Reading the interface of a SufT minibinder

A tryptophan in a loop is the most distinctive residue of this site on SufT, a bacterial auxiliary factor for Fe-S protein maturation. With nearby isoleucine, methionine and phenylalanine side chains it forms a hydrophobic patch, flanked by charged groups.

Target sequence: MTPDEKHALEESIINSLKTVYDPEIPVDVYELGLIYDVVIHDDASVYIKMTLTSPACPVAGTLPGEVEQKAAGVQGVKSAKVELTFEPPWDRTMMSEAAQLELGFM

Starting binder, 75 residues: SRRERRVRRMMRILEKYKEPGEEIDFEKLEMVIRLVLRTYESPEDFLEAFRLPLEKNFGGRAERILREFERVLNQ

Predicted starting complex, target first:
């Protein structure tokens, strides 16, 4: 894939991830700052590094699978794999500026 | 659960401080409470996380609400 094709595919993946929500905090996983990295390989396989708002989050068993399925469903994606990490630990300043303003943290 | 009990107590506190005629978005404030309870790192972080949201919605009453929230956190 060319750099321009990877950029366009990344945009499509991010838009798809904006349809995935934390079930307690109805803010999408991208605006919450849960997506740490999106890597698109030349063969159109996709690797996503993500976190949760807490290691004890009750959706730890389901949310990464939902992200993986949404990314894998984007046209042009060959496969998607999600890695769950807590390094660095999530912090509420990682939310988008818009999400922080909406919730009143700014 | 303990967390749901704390959410209910904190929401009850907010309702107590609402004055007639005020337009307060309690649904949004509940989201803020749930996020902070899930994510705070210390009692100080807990109180600081609520300062701006409470000031924006309750003005000068925010300090009294913060003291009541601290009591919920302690028991």
């Amino acid at each position: 894939m060319t750099p321009d094709e990877k950029h366009a595919l990344e945009e499509s993946i991010i838009n798809s991830l904006k349809t995935v929500y934390d079930p307690e905090i109805p803010v999408d996983v991208y605006e919450l700052g849960l997506i740490y990295d999106v890597v698109i390989h030349d063969d159109a396989s996709v690797y996503i590094k993500m976190t949760l708002t807490s290691p004890a989050c009750p959706v730890a068993g389901t949310l990464p699978g939902e992200v993986e399925q949404k990314a894998a469903g984007v046209q042009g994606v060959k496969s998607a794999k999600v890695e769950l990490t807590f390094e660095p630990p999530w912090d509420r300043t990682m939310m988008s500026e818009a999400a922080q303003l909406e919730l009143g943290f700014m | 659960s303990r967390r749901e009990r704390r959410v209910r107590r904190m929401m009850r506190i907010l309702e107590k401080y609402k004055e007639p005629g005020e337009e307060i978005d309690f649904e949004k404030l509940e989201m803020v409470i749930r996020l902070v309870l899930r994510t705070y790192e210390s009692p100080e972080d807990f109180l600081e996380a609520f300062r701006l949201p409470l000031e924006k919605n309750f003005g000068g009453r925010a300090e009294r609400i913060l003291r009541e929230f601290e009591r919920v956190l302690n028991q």

Helix 2 of the binder lies across the target's Trp90, Ile25 and Phe105, helix 3 meets the end of the target chain, and helix 1 approaches target Glu24. All structures here are predicted, and every effect on binding is computed from those models, not measured. Each mutant is compared with the reference, the best design so far, and a mutation is carried forward only where stated.

Binder Leu35, in helix 2, rests against the target's Ile25, Trp90, Met95 and Phe105. What does L35H do?

Prediction: The mutant ranks far lower than the starting design, and no reliable bound arrangement emerges. Histidine probably brings polar nitrogens into a greasy patch that offers them few hydrogen-bond partners.

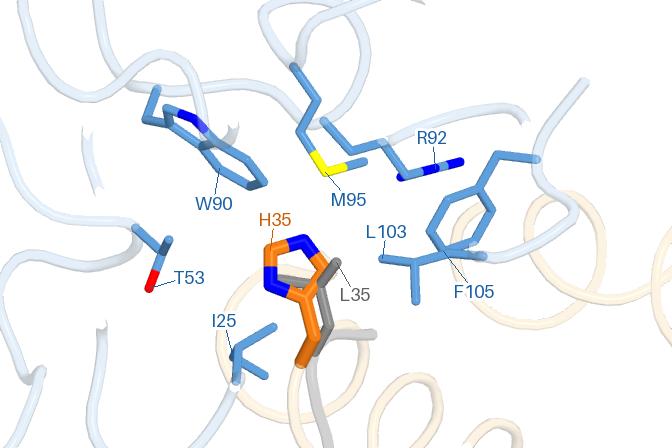
L35H laid onto the reference pose, with the old side chain gray, the new one orange, and target residues including Ile25, Trp90 and Phe105 blue. The close-ups each come from a single predicted structure, whose polar contacts are dashed; only those that persist from model to model count as bonds in the text.

Binder Asp45, in helix 3, forms a salt bridge with target Arg92. How does D45W fare?

Prediction: Computed binding goes down sharply, and the binder's placement becomes uncertain. Tryptophan cannot supply the negative charge, and its bulk may also be hard to fit beside the arginine.

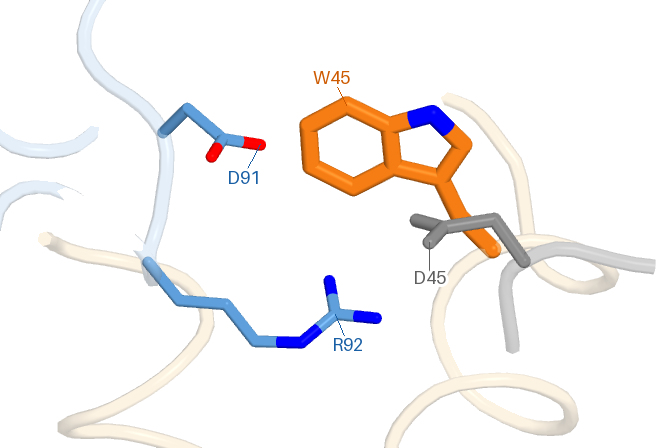
D45W overlaid on the reference pose, beside target Asp91 and Arg92.

Suppose L35W replaces the binder leucine that touches target Ile25, Trp90, Met95 and Phe105. Where does this mutant rank?

Prediction: It ranks worse. The tryptophan keeps those partners and reaches target Leu32, while binder Met31 and Arg38 gain packing. However, binder Lys28 loses its salt bridge and packing with target Glu102, and binder Arg38 its hydrogen bond to target Thr53. The large ring seems to fit only by disturbing polar contacts along the helix.

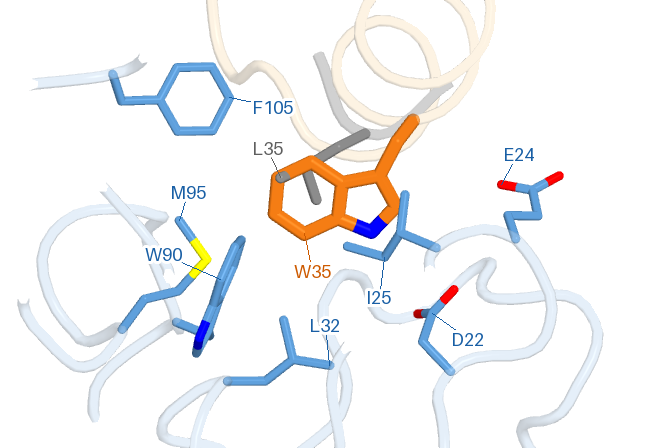
L35W among target Ile25, Leu32, Trp90, Met95 and Phe105.

Binder Ala49, in helix 3, only grazes target Arg92 and Phe105. What follows from A49W?

Prediction: Predicted binding is much weaker, with no dependable model of the complex. The gap between helix 3 and the target is probably too narrow for an indole ring.

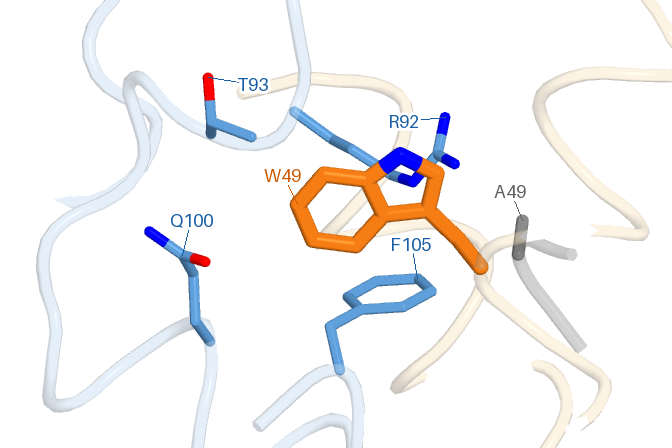
A49W superimposed on the reference pose, near target Arg92, Thr93, Gln100 and Phe105.

Binder Lys18 sits in a loop and has no lasting contact with the target. What is the effect of the charge reversal K18E?

Prediction: The mutant ranks about level with the reference. Glutamate finds no partner either, which suggests that charge matters little this far from the interface.

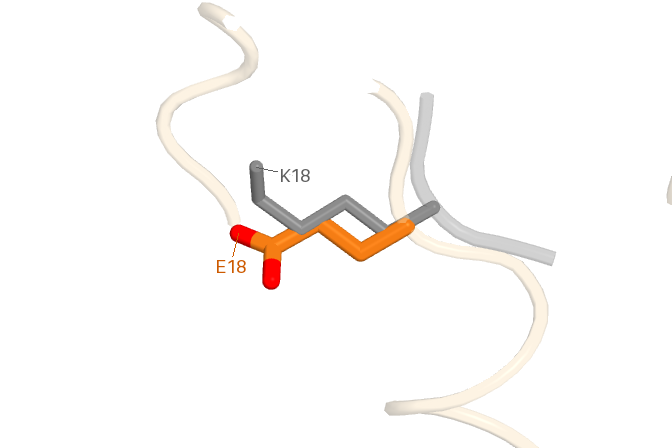
K18E, with no target residue near enough to draw.

L35E puts an acid in place of the binder's helix 2 leucine, amid target Ile25, Trp90, Met95 and Phe105. How does it compare?

Prediction: It scores far below the reference and cannot be placed on the target with confidence. Burying a carboxylate among nonpolar side chains means stripping away its water with little in return, the likely cost here.

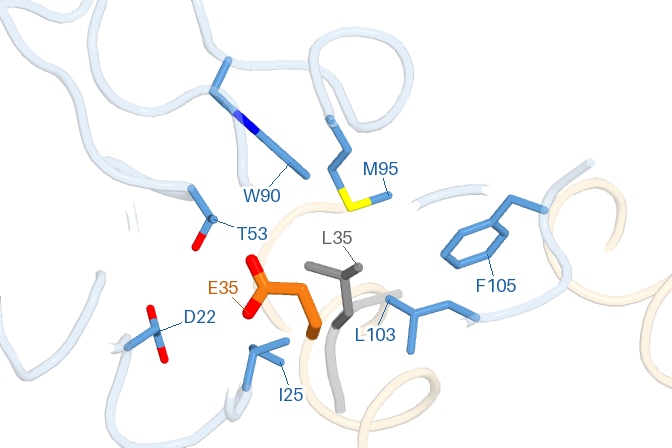
L35E laid onto the reference pose, with target Ile25, Trp90, Met95 and Phe105.

Binder Met31, in helix 2, leans on target Pro26. What happens with M31I?

Prediction: Computed binding goes up, and M31I joins the reference. Isoleucine touches target Ile25 as well as Pro26, and binder Arg34 gains a salt bridge to target Glu24. A branched, less flexible side chain may seat the helix more snugly against this loop.

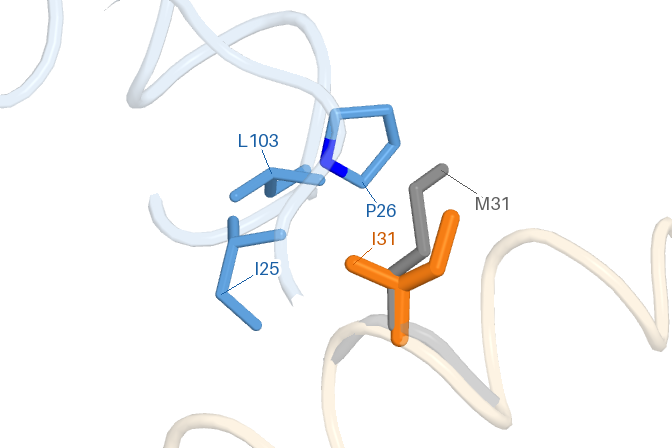
M31I beside target Ile25, Pro26 and Leu103.

In helix 3, binder Asp45 pairs with target Arg92. What does the small, neutral replacement D45T do?

Prediction: This mutant ranks lower. Threonine makes no consistent contact with the target. Both replacements at this position remove the charge, so the salt bridge appears useful in this reference.

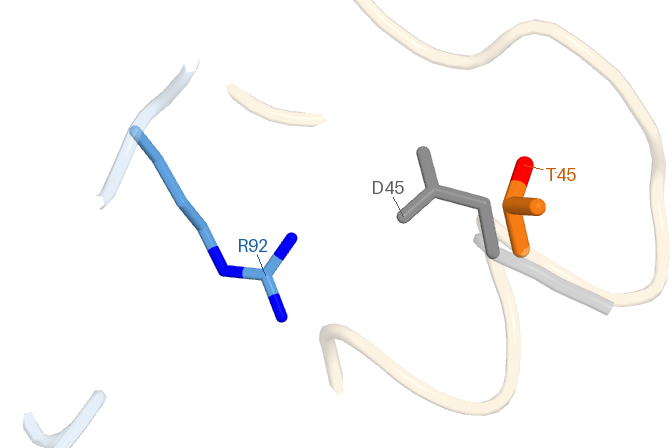
D45T with target Arg92.

Binder Arg71, in helix 4, has no regular partner on the target. Does R71E alter the ranking?

Prediction: Predicted binding is essentially unchanged. The glutamate also stays clear of the target, presumably leaving the interface as it was.

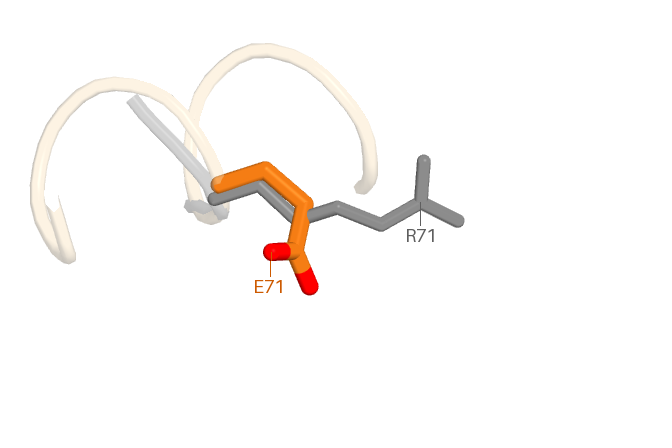
R71E, with no target residue within drawing range.

Binder Lys56, in helix 3, donates a hydrogen bond to the backbone of target Met106. How does K56E turn out?

Prediction: The mutant ranks far worse. Glutamate merely brushes target Gly104. It cannot donate the hydrogen bond, and it may be repelled by the oxygens at the end of the target chain.

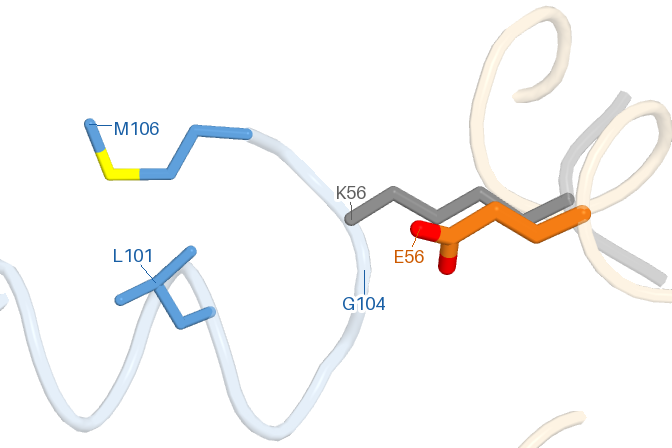
K56E near target Leu101, Gly104 and Met106.

One turn away in helix 3, binder Leu52 lies against target Met106. What comes of L52F?

Prediction: Computed binding goes down steeply. Phenylalanine touches both Phe105 and Met106 of the target, and binder Glu4 no longer sits close to the like-charged target Glu24. Yet binder Lys56 loses its hydrogen bond to the target backbone. The ring may displace that bond, at a cost the extra packing does not repay.

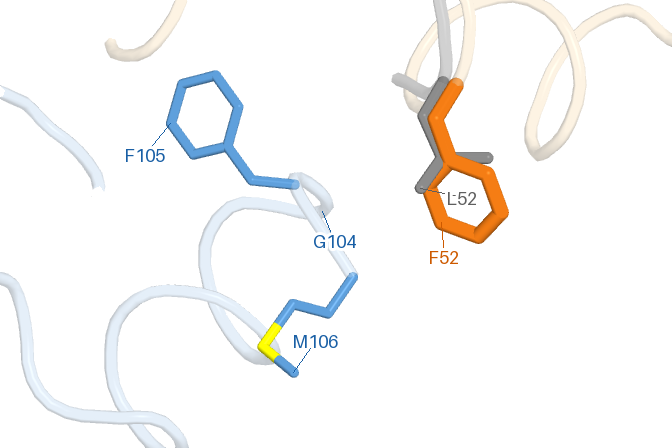
L52F against target Gly104, Phe105 and Met106.

K56V exchanges the binder lysine that bonds to the backbone of target Met106 for a short hydrophobic residue. What is the result?

Prediction: It scores far below the reference. Valine has no stable target contact, binder Pro53 comes away from target Gly104 and Phe105, and binder Arg34 loses its bridge to target Glu24. Together with K56E, this suggests that a long, positive hydrogen-bond donor holds this part of helix 3 in place.

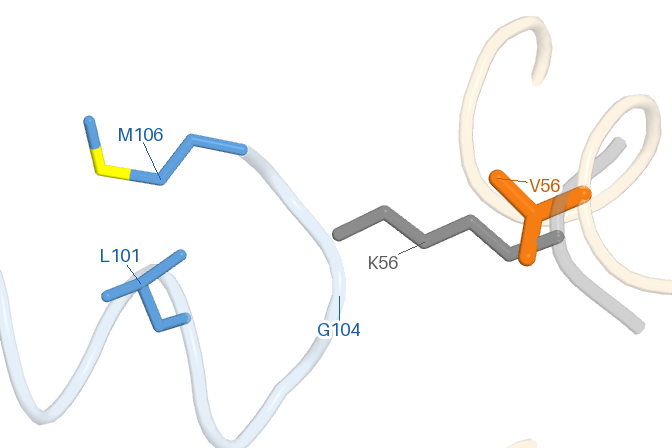
K56V with target Leu101, Gly104 and Met106.

Binder Lys28, in helix 2, lies along target Glu102 and Leu103, making a salt bridge to the glutamate and a hydrogen bond to its backbone. Where does K28R land?

Prediction: The two designs rank about equally, and lysine stays. Arginine keeps the packing and the backbone bond without the salt bridge, so that bridge may contribute little by itself.

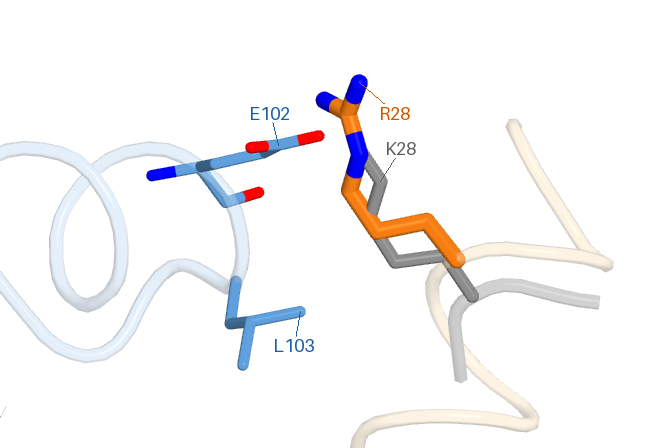
K28R beside target Glu102 and Leu103.

Binder Thr39, at the end of helix 2, contacts target Thr53 and Trp90. What does trimming it with T39A do?

Prediction: Predicted binding is much stronger, and the reference now carries M31I/T39A. Alanine still touches target Trp90, binder Leu35 reaches target Thr53, and binder Tyr40 gains hydrogen bonds to target Asp91 and the backbone of Arg92. The smaller residue probably lets the helix settle closer. Binder Asp45 loses its salt bridge to target Arg92, which seems dispensable in this arrangement.

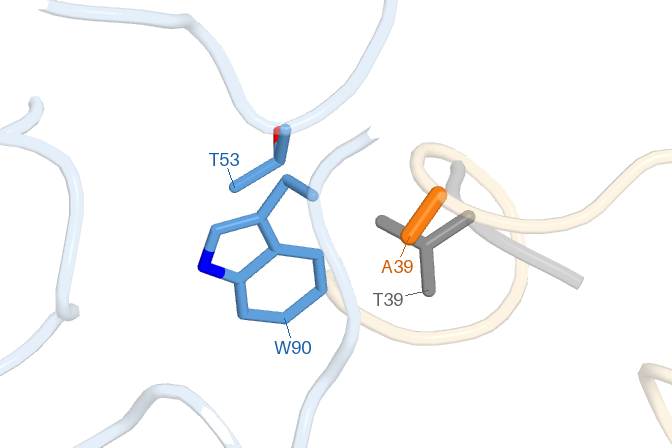
T39A next to target Thr53 and Trp90.

Binder Arg38, in helix 2, forms salt bridges with target Asp22 and Glu24. It also hydrogen-bonds to target Thr53, makes a backbone hydrogen bond with Ser54 and touches Cys57. How does R38E fare?

Prediction: The mutant ranks far lower, and its position on the target is uncertain. An acid facing the target's acids would be expected to turn attraction into repulsion.

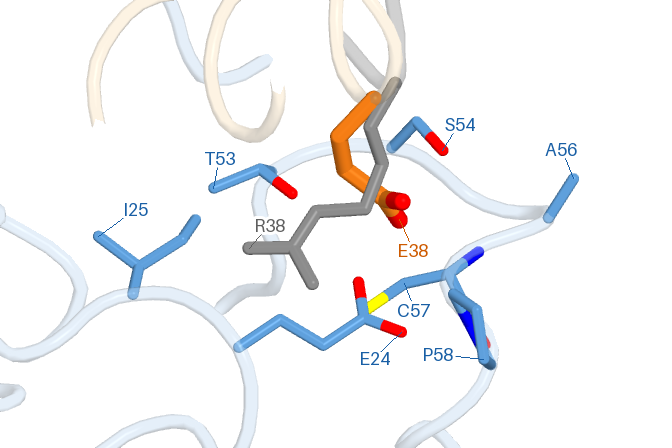
R38E with target residues including Glu24, Thr53, Ser54 and Cys57.

R38T places a neutral residue where the same binder arginine engages target Asp22, Glu24 and Thr53. What happens?

Prediction: Computed binding goes far down, again without a trustworthy complex. Repulsion alone therefore seems insufficient to explain R38E. The site probably needs the reach, positive charge and hydrogen bonding of arginine.

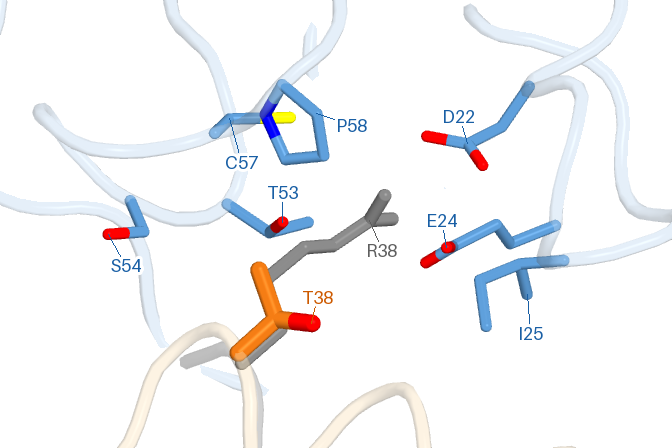
R38T overlaid on the reference pose, near target Asp22, Glu24, Thr53 and Cys57.

Binder Leu35 now nestles against target Ile25, Thr53, Trp90 and Phe105. How does L35F compare?

Prediction: It scores below the reference. Phenylalanine adds target Leu32 and Met95 to those contacts, and binder Tyr40 gains packing on target Arg92, but binder Lys28 no longer rests on target Glu102 and Leu103. As with tryptophan, an aromatic ring appears to gain local contact while unsettling the helix farther along.

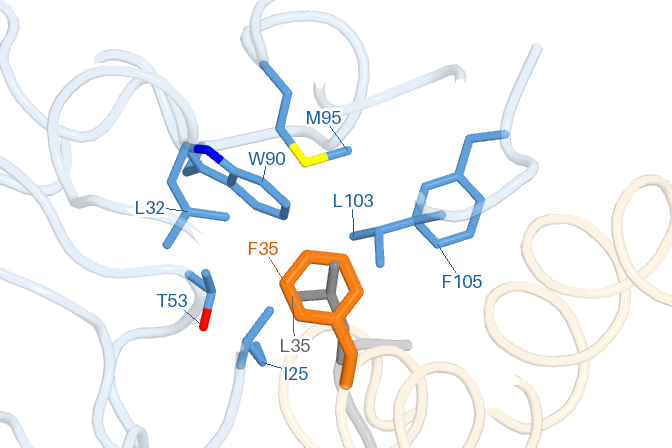
L35F among target Ile25, Leu32, Trp90, Met95 and Phe105.

Binder Ile31 covers target Ile25 and Pro26, next to the acidic Glu24. What is the effect of I31R?

Prediction: Predicted binding is weaker. Arginine keeps the contact with target Pro26 but loses Ile25. Methionine lacked that contact too, so compact hydrophobic packing on Ile25 is the likely advantage of isoleucine.

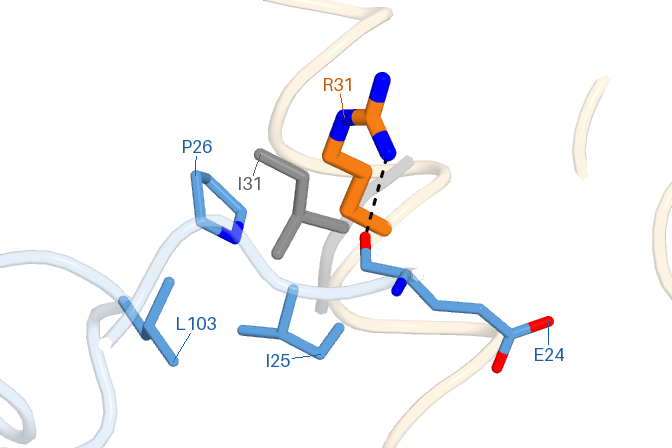
I31R near target Glu24, Ile25, Pro26 and Leu103.

Binder Glu41, in the loop after helix 2, began near target Asp91 but has no persistent target contact in the current reference. What does E41P do?

Prediction: The mutant ranks higher and becomes the reference. Proline has no steady partner either, and binder Lys28 loses its packing on target Leu103, so the contacts do not explain the gain. A stiffer loop or the removal of a negative charge might contribute.

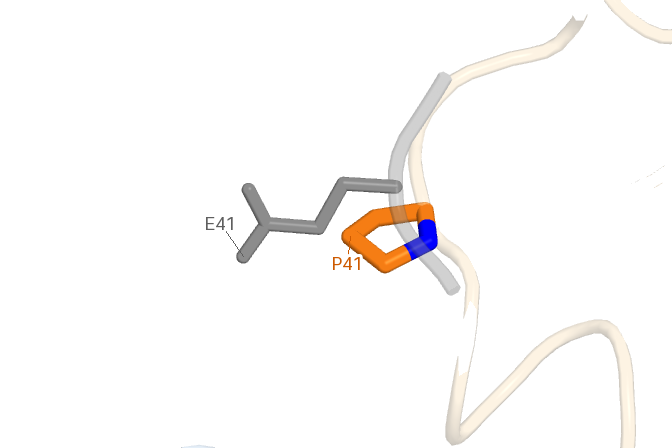
E41P, with no target residue close enough to show.

The best design overall is M31I/T39A/E41P. It ranks far higher than the start, and its interface is predicted with confidence.

Final sequence: SRRERRVRRMMRILEKYKEPGEEIDFEKLEIVIRLVLRAYPSPEDFLEAFRLPLEKNFGGRAERILREFERVLNQ

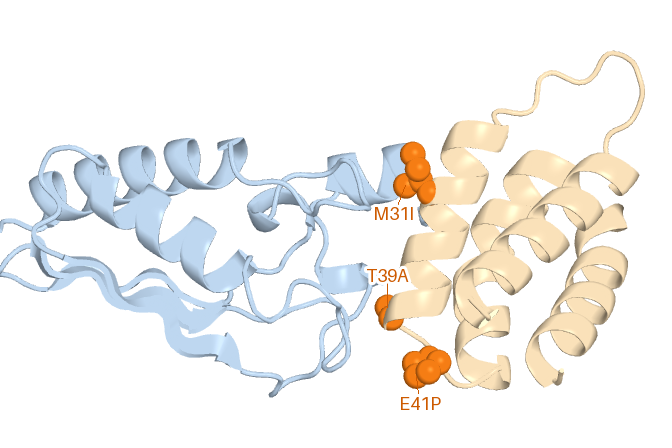
The whole final complex, with the target pale blue, the binder pale orange and the side chains changed by M31I/T39A/E41P as orange spheres.

The predictions favor a binder whose helix 2 presents closely fitted aliphatic side chains. These are isoleucine at 31 for target Ile25 and Pro26, leucine at 35 for the patch around target Trp90, and a small alanine at 39. Binder Val32 and Val36 extend this surface over target Phe105, though neither was varied.

Around that core, the models favor arginine at binder position 38 for target Asp22 and Glu24, and lysine at 56 for the backbone of target Met106. Either lysine or arginine serves at 28. In the binder's loop, Tyr40 hydrogen-bonds to target Asp91 and Arg92, and proline is preferred to glutamate at 41.

In the binder, the predictions argue against polar or aromatic residues at 35, arginine at 31, bulky rings at 45, 49 and 52, and acidic or short side chains at 38 and 56. On this target, added bulk tends to weaken predicted binding even when it creates new contacts, probably because it disturbs those already in place.